An exposed tryptophan on a target loop marks this site, and the starting binder lays its N-terminus alongside it, backbone to backbone. The target is a DUF192 domain-containing protein from Pseudomonadota, possibly a single domain of it, and the binder is a helical minibinder of 78 residues.

Target sequence: MTIVSASFTKRAAICVALFAFAGASLPALREAGLLEFVTPAYAKMRRDKLTIEPAAGGQGHAFDIEVASSEQEKRLGLMYRTSIGESEGMLFPYGVEREISMWMHNTYISLDMVFIRANGTIARIEERAEPLSDRVISSRVAVAAVLELQAGTAARLGIKAGDKVIYPLFKGAKR

Starting binder: PPYEPPIVVESEEDIRRLSDAELVEALHDHALENGVSPEDLRILARLAINYFGGATEEEKARIVEAAKRRLREWLAAQ

Predicted starting complex, target first:
Amino acid sequence: MTIVSASFTKRAAICVALFAFAGASLPALREAGLLEFVTPAYAKMRRDKLTIEPAAGGQGHAFDIEVASSEQEKRLGLMYRTSIGESEGMLFPYGVEREISMWMHNTYISLDMVFIRANGTIARIEERAEPLSDRVISSRVAVAAVLELQAGTAARLGIKAGDKVIYPLFKGAKR
Amino acid sequence: PPYEPPIVVESEEDIRRLSDAELVEALHDHALENGVSPEDLRILARLAINYFGGATEEEKARIVEAAKRRLREWLAAQ
């Protein structure tokens, strides 16, 4: 049985409730029973360090990363964040190589997406992904992880396909 | 983040089966469908981040119940 379409009254009631919730003053949040939840804190995922080394040699680039290990952590990703630092990132590790699709759903900050093969080689970079876009962004080839960085990081540091990501997950990339 | 099919809430069964995190996301997505301002979305995102970011189990339960209540109101108004 297909779900019947919503009436104007039903959508209007939800819009009013969400508007009071979303655009509310402190008194309105108190009336909705939500005041105690308005706190600017979020759990950081497990932190680690990761380096990207140019294929041509030269100075590597170090990042402080959060690792999105669980399915819930991956689903959240960098959603709702208002900023990310120039030397920060989030790694989305997978067990085996496969084509991975990303998107910018509920993601307010623009990001560079770095698609990484199991041997640590960067296969592809999507630069400056559009905030709040539901466009699917494919790795286009089999990869073992995605690293998300502040938009413009790849261009600023000269990071490109063929470079090596040094992190314990990647076989043959260790130093 | 990795692409996932959109969260769809079409019945009470969906509300019962979805995880707490999915329920909060479903509420946020419904706010977007109604043209809520970017500033309003940031307030909702802060509430969602507080849920994931270290709310006590008691606070998490309250957020989940509020999300369920709003989604049920939406279903009943359809």

All structures and outcomes here are computed rather than measured, so each change in binding reflects how a modelled interface is rated. Each candidate alters the best binder so far, called the template.

## Candidate 1: R70F

Variant R70F behaves in the model as a binder equivalent to the starting design, which remains the template. Binder Arg70, in helix 4, has no stable contact with the target. Phenylalanine lies against target Phe8, Arg11 and Ala12 in an altered pose, but this added contact brings no predicted advantage.

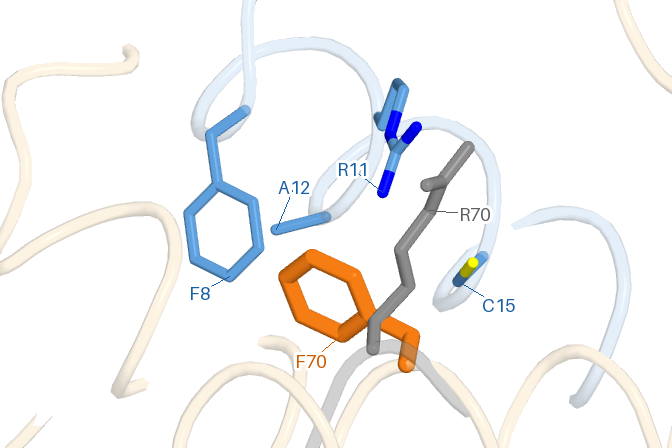
R70F near target Phe8, Arg11 and Ala12, with the old binder overlaid on the new pose, the old side chain gray, the new one orange and target residues blue. Each close-up shows one of several predicted models, with close polar atoms joined by dashes; the text counts only contacts that most of the models share.

## Candidate 2: Y3I

The predicted verdict on Y3I is a loss. Binder Tyr3, in the N-terminal loop, forms a backbone hydrogen bond with target Ser101 and rests against Ser101, Trp103 and Val136. With isoleucine, the model cannot place the binder reliably. A flat aromatic ring probably fits beside Trp103 better than a shorter, branched side chain.

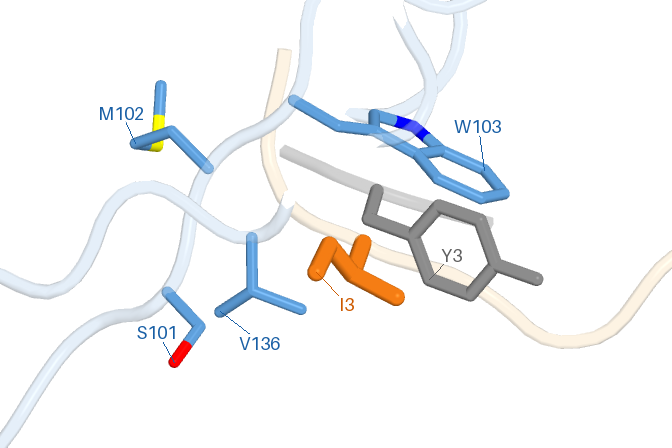
Y3I with target Ser101, Met102, Trp103 and Val136.

## Candidate 3: R70T

If R70T is tested, it is expected to come out level with the template. Where the arginine has no lasting partner, threonine grazes target Phe19 and Ala22. The binder moves and its Arg42 meets target Thr82, without apparent benefit, so the template stands.

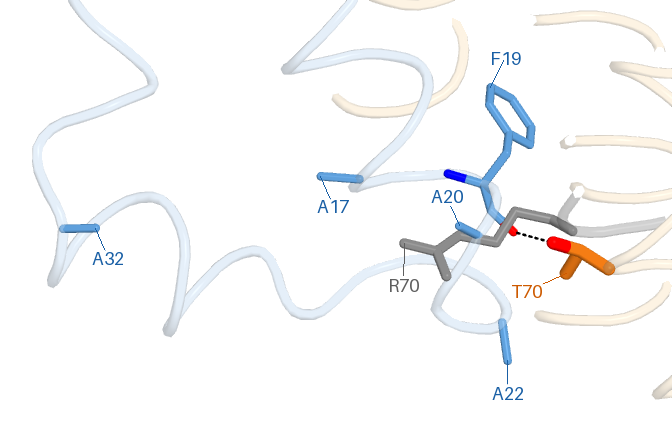
R70T with target Phe19, Ala22 and their neighbours.

## Candidate 4: H28F

Variant H28F gives a predicted affinity loss. Binder His28, in helix 2, sits against target Tyr80 and Asn106 and hydrogen bonds to Asn106 and Tyr108. Phenylalanine keeps a ring but lacks the nitrogens that make such bonds, which may be why no dependable complex emerges.

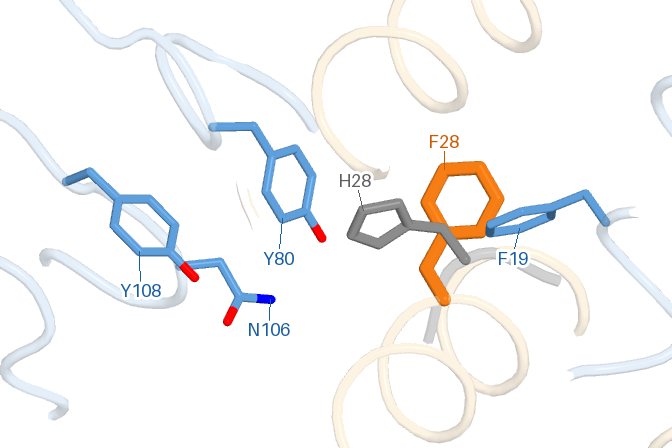
H28F with target Phe19, Tyr80, Asn106 and Tyr108.

## Candidate 5: A21V, A45R, I49L

Together, A21V, A45R and I49L are flagged for a large predicted affinity gain, and this candidate becomes the template. In helix 2, binder Ala21 only brushes target Gln72, whereas valine leans on Arg75 and Leu76. In helix 3, binder Ala45 touches target Tyr80; arginine keeps that contact, extends to Tyr108 and hydrogen bonds to the backbone of Tyr80 and Arg81. Binder Leu49 meets target Arg81, where isoleucine meets Tyr42 and Tyr80. As the binder resettles, its Ala48 also reaches target Tyr80.

Arginine seems well suited here, since its long stem can lie along aromatic rings while its tip donates hydrogen bonds to backbone carbonyls. The changes arrive together, however, so none can take the credit alone.

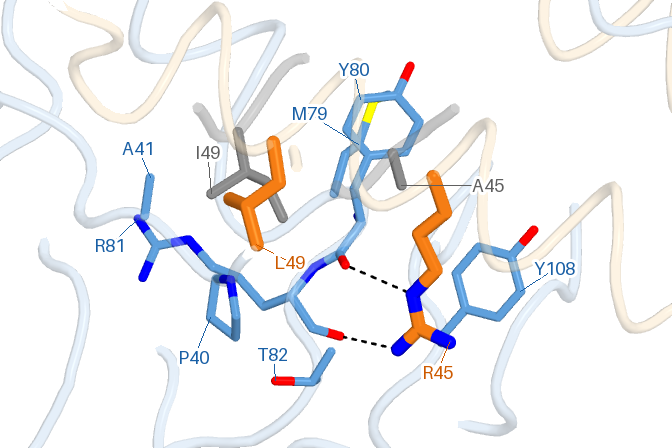
A45R and I49L with target Tyr80, Arg81, Tyr108 and nearby residues.

## Candidate 6: H28F

With H28F on the new template, the modelled interaction is severely undermined. Binder His28 now nestles against target Tyr80, Asn106 and Tyr108, still hydrogen bonding to the latter two. Phenylalanine again leaves the binder without a reliable placement. Losses in both backgrounds suggest that this spot needs the polar atoms of histidine.

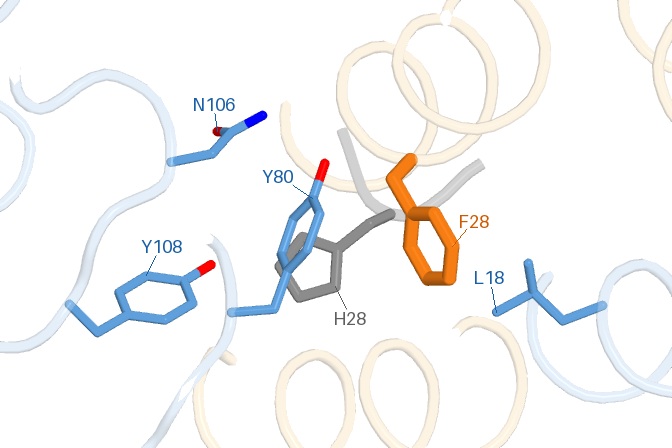
H28F with target Leu18, Tyr80, Asn106 and Tyr108.

## Candidate 7: E22V

Variant E22V behaves in the model as a badly compromised binder. In this template, Glu22 of helix 2 lies against target Arg75 and forms a salt bridge with it. Valine yields no trustworthy pose, plausibly because it has neither the charge nor the reach to pair with the arginine.

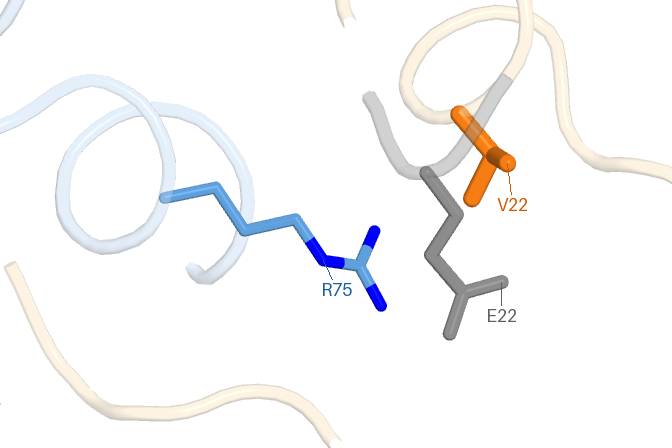
E22V with target Arg75.

## Candidate 8: E25V, F52Y, L71I

The computed verdict on E25V, F52Y and L71I is a loss. Binder Glu25, in helix 2, forms a salt bridge with target Arg75 and a hydrogen bond with His105. Valine gives up both and merely skims Tyr80. The binder also moves, separating its His28 from target Asn106.

Binder position 52, in helix 3, contacts target Leu76 with either ring, and position 71, in helix 4, has no stable partner before or after. E25V is therefore the likeliest cause, though it is not isolated.

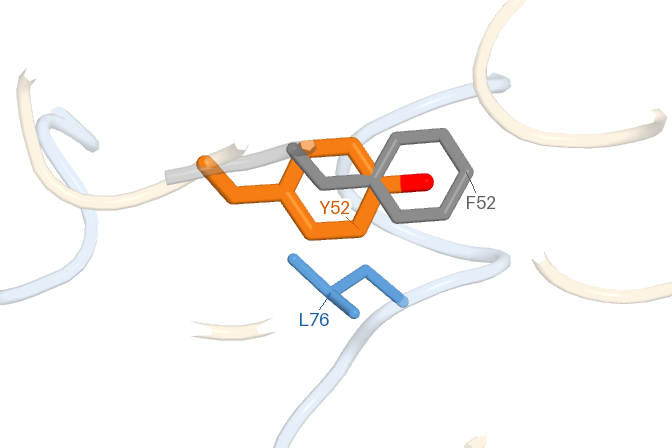
F52Y with target Leu76.

## Candidate 9: E25W

If E25W is tested, it is expected to fall far behind the template. Tryptophan removes the carboxylate that links binder Glu25 to target Arg75 and His105, and the model finds no convincing arrangement. Lost charge and added bulk in a polar patch may both contribute.

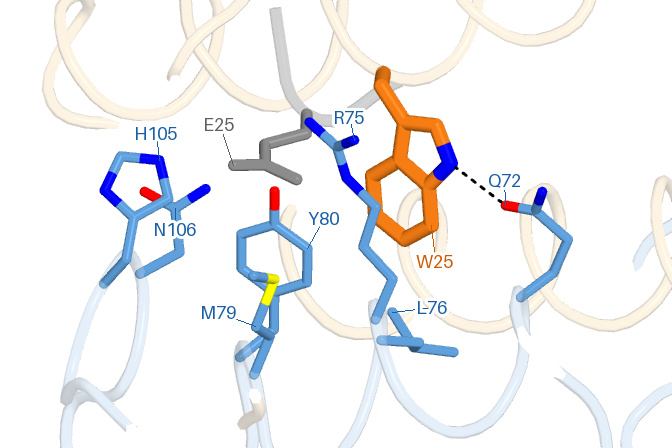
E25W with target Arg75, Tyr80, His105 and surrounding residues.

## Candidate 10: L27K, A66Q, R69K

The variant with L27K, A66Q and R69K shows a predicted affinity loss. Binder Leu27, in helix 2, rests on target Cys15, while lysine finds no lasting partner in the altered pose. In binder helix 4, Gln66 gains only a glancing contact with target Glu31, and position 69 stays unengaged. Putting a charge at a hydrophobic contact is a plausible cause, but the effects cannot be separated.

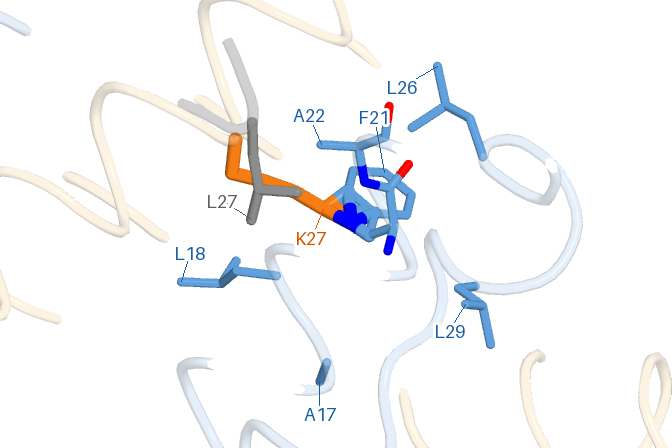
L27K near target Leu18, Phe21 and Leu26, with the old binder overlaid on the new pose.

## Candidate 11: V36A

V36A is flagged for a predicted affinity gain and joins the template. Neither valine nor alanine at this binder loop position holds a contact with the target. The binder repositions so that its Leu49 reaches target Tyr42, while its Ser19 leaves target Gln72 and its Val21 leaves target Arg75 and Leu76. These contacts do not clearly explain the gain; a smaller loop residue may let the helices settle differently.

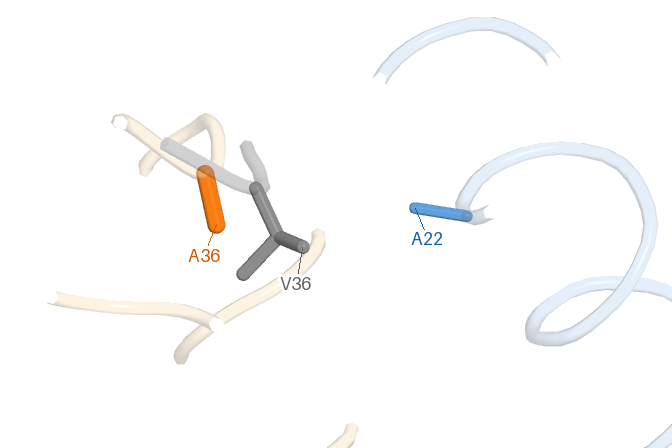
V36A with target Ala22.

## Candidate 12: I7D

Due to I7D, the predicted interaction is greatly weakened. Binder Ile7, in the N-terminal loop, lies against target Arg75, which aspartate hardly reaches despite its opposite charge. Binder Val21 regains contact with that arginine, but binder Arg45 loses its hydrogen bonds to the target backbone and Leu49 parts from target Tyr42. The hydrophobic isoleucine may help position the binder as a whole.

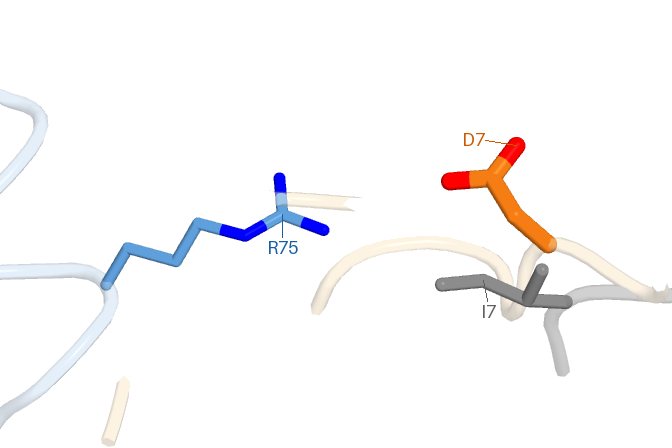
I7D beside target Arg75, with the old binder overlaid on the new pose.

## Candidate 13: P2I, D40F, N50E

For P2I, D40F and N50E, the predicted verdict is a loss. Isoleucine keeps the contacts of binder Pro2 with target Lys74, Phe92, Met102 and Trp103, adding Tyr94 and a backbone hydrogen bond to Lys74. Binder Tyr3 and Val21 also gain contacts as the pose adjusts.

In helix 3, however, Phe40 loses the aspartate's contact with target Leu26, and Glu50 loses the asparagine's light contacts with target Leu34, Val38, Thr39 and Pro40. The cost may lie in that helix or in giving up proline's rigidity. A richer set of N-terminal contacts does not ensure a better design.

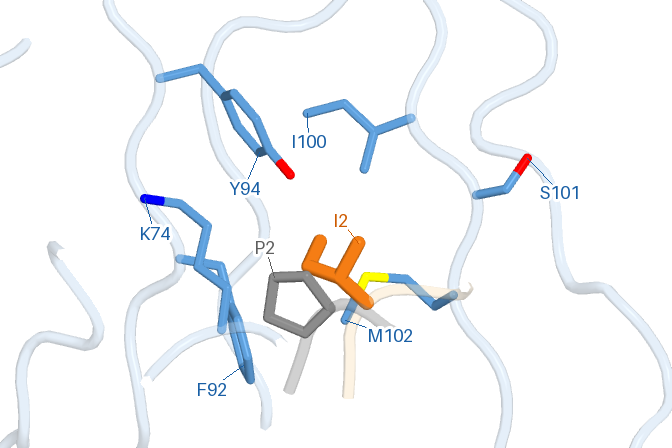
P2I with target Lys74, Phe92, Tyr94 and Met102.

## Candidate 14: E59R, I63L, E73D

If E59R, I63L and E73D are tested together, they are expected to trail the template by a wide margin. All lie in binder helix 4. Glu59 rests on target Phe37, whereas arginine instead forms a salt bridge with target Glu36. Binder position 63 trades a faint contact with target Leu34 for packing against Phe37, and position 73 stays unengaged.

The binder moves, gaining contacts through its Val21 and Val24 but drawing its Leu49 away from target Tyr42. The new salt bridge may come at the price of a poorer overall fit, though no single change can be blamed.

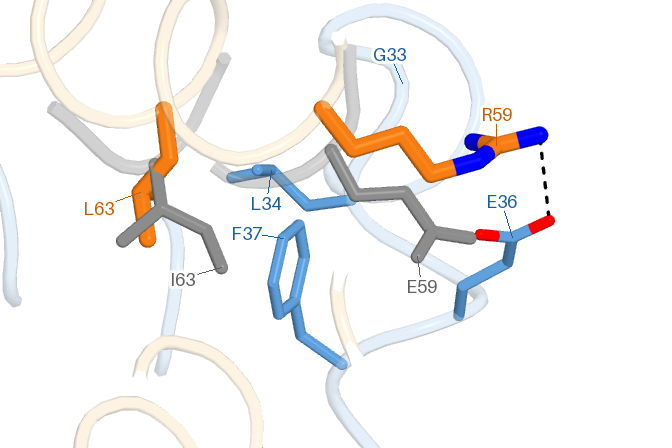
E59R and I63L near target Leu34, Glu36 and Phe37, with the old binder overlaid on the new pose.

## Candidate 15: D40Y

Variant D40Y gives a predicted affinity gain and becomes the template. Binder Asp40, in helix 3, lies against target Leu26, while tyrosine just brushes Phe21. So light a contact does not explain the result. Removing a charge beside hydrophobic residues may help. Phenylalanine does that too in candidate 13, but the accompanying changes there could mask any benefit.

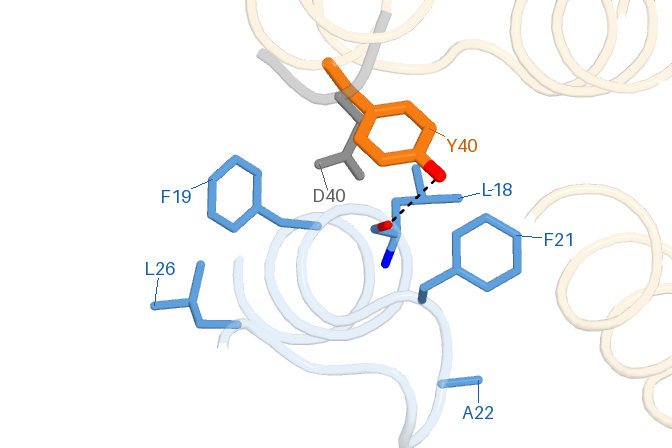
D40Y with target Leu18, Phe21, Leu26 and their neighbours.

## Candidate 16: L49A

L49A is flagged for a large predicted affinity loss. Binder Leu49, in helix 3, now fits against target Pro40, Tyr42 and Tyr80, and alanine no longer reaches Tyr80. Binder Arg45 loses its hydrogen bonds to the target backbone, and binder Glu25 its bond to target His105. New contacts elsewhere, including a salt bridge from binder Glu4 to target Arg75, do not compensate. Leucine's bulk probably seats the binder so that these hydrogen bonds can form.

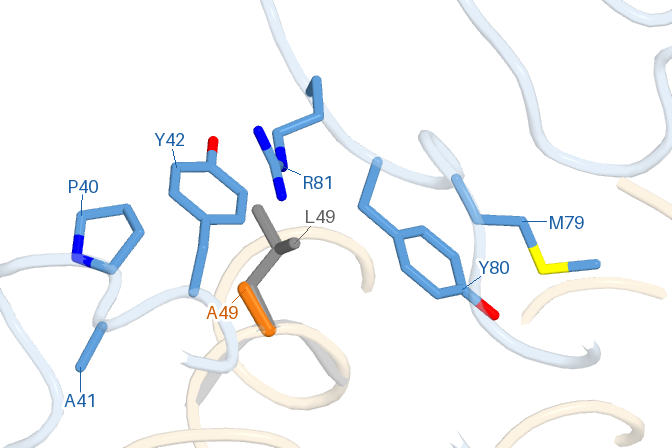
L49A with target Pro40, Tyr42 and Tyr80.

## Candidate 17: R70Y

With R70Y, the modelled interaction is essentially undisturbed, and the template stays. Binder Arg70 now grazes target Phe21. Tyrosine lightly touches both Phe21 and Ser25, and binder Asn34 gains a contact with target Leu18. As with phenylalanine and threonine earlier, the position appears too peripheral to matter much.

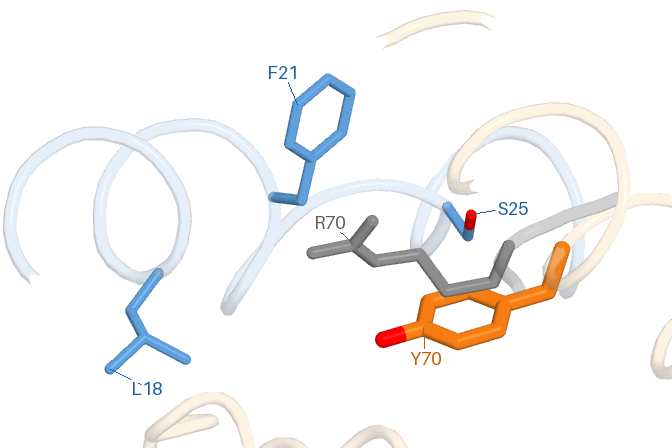
R70Y with target Leu18, Phe21 and Ser25.

## Candidate 18: E25D

Variant E25D behaves as a much poorer binder in the prediction. Aspartate keeps the charge of binder Glu25 but is one methylene shorter. It hydrogen bonds to target Tyr80 and loses both the salt bridge with Arg75 and the hydrogen bond with His105. Taken with the valine and tryptophan variants, this suggests that the position needs reach as well as charge.

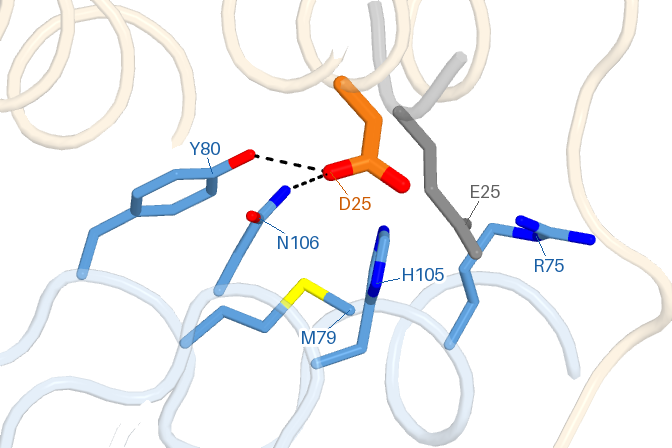
E25D with target Arg75, Tyr80 and His105.

## The resulting design

The best design is candidate 15, which carries A21V, V36A, D40Y, A45R and I49L. Its interface is confidently modelled, and it is predicted to bind far better than the starting design.

Final binder: PPYEPPIVVESEEDIRRLSDVELVEALHDHALENGASPEYLRILRRLALNYFGGATEEEKARIVEAAKRRLREWLAAQ

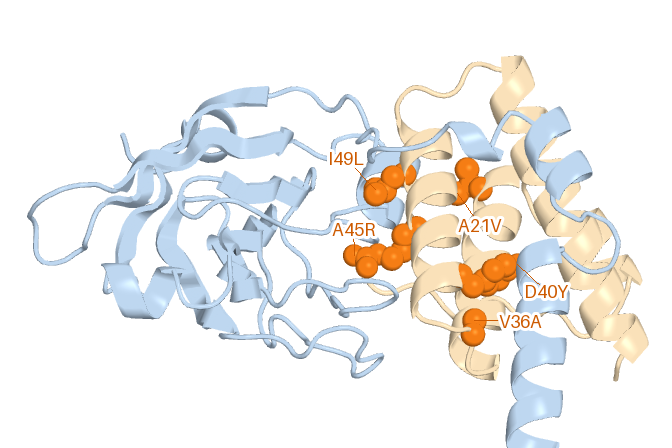
The whole final complex, with the target pale blue, the binder pale orange and side chains that differ from the start as orange spheres.

## What this target wants

The predictions favor an N-terminal loop that pairs its backbone with target Ser101 and Trp103, with an aromatic residue at binder position 3. In helix 2 they favor precise polar contacts: a full-length glutamate at 25 for target Arg75 and His105, and histidine at 28 for target Asn106 and Tyr108. Binder Ile7 and Glu22 also appear worth keeping, although their contacts with target Arg75 do not persist in the final model.

In helix 3, the favored design surrounds target Tyr80, with a bulky aliphatic residue at binder position 49 and an arginine at 45, untested alone, that bonds to the target backbone. Tyrosine is preferred to aspartate at 40, and alanine to valine at loop position 36. Binder Leu47, Asn50, Glu59 and Ile63 cover target Phe37, while position 70 tolerates every replacement tried.

The predictions argue against shortening binder Glu25 or Leu49, putting hydrophobic residues at 22, 25 or 28, and placing an acid at 7 or, less certainly, a charge at 27. They also give little reason to chase an extra contact or salt bridge when it disturbs the fit around target Tyr42, Tyr80 and His105.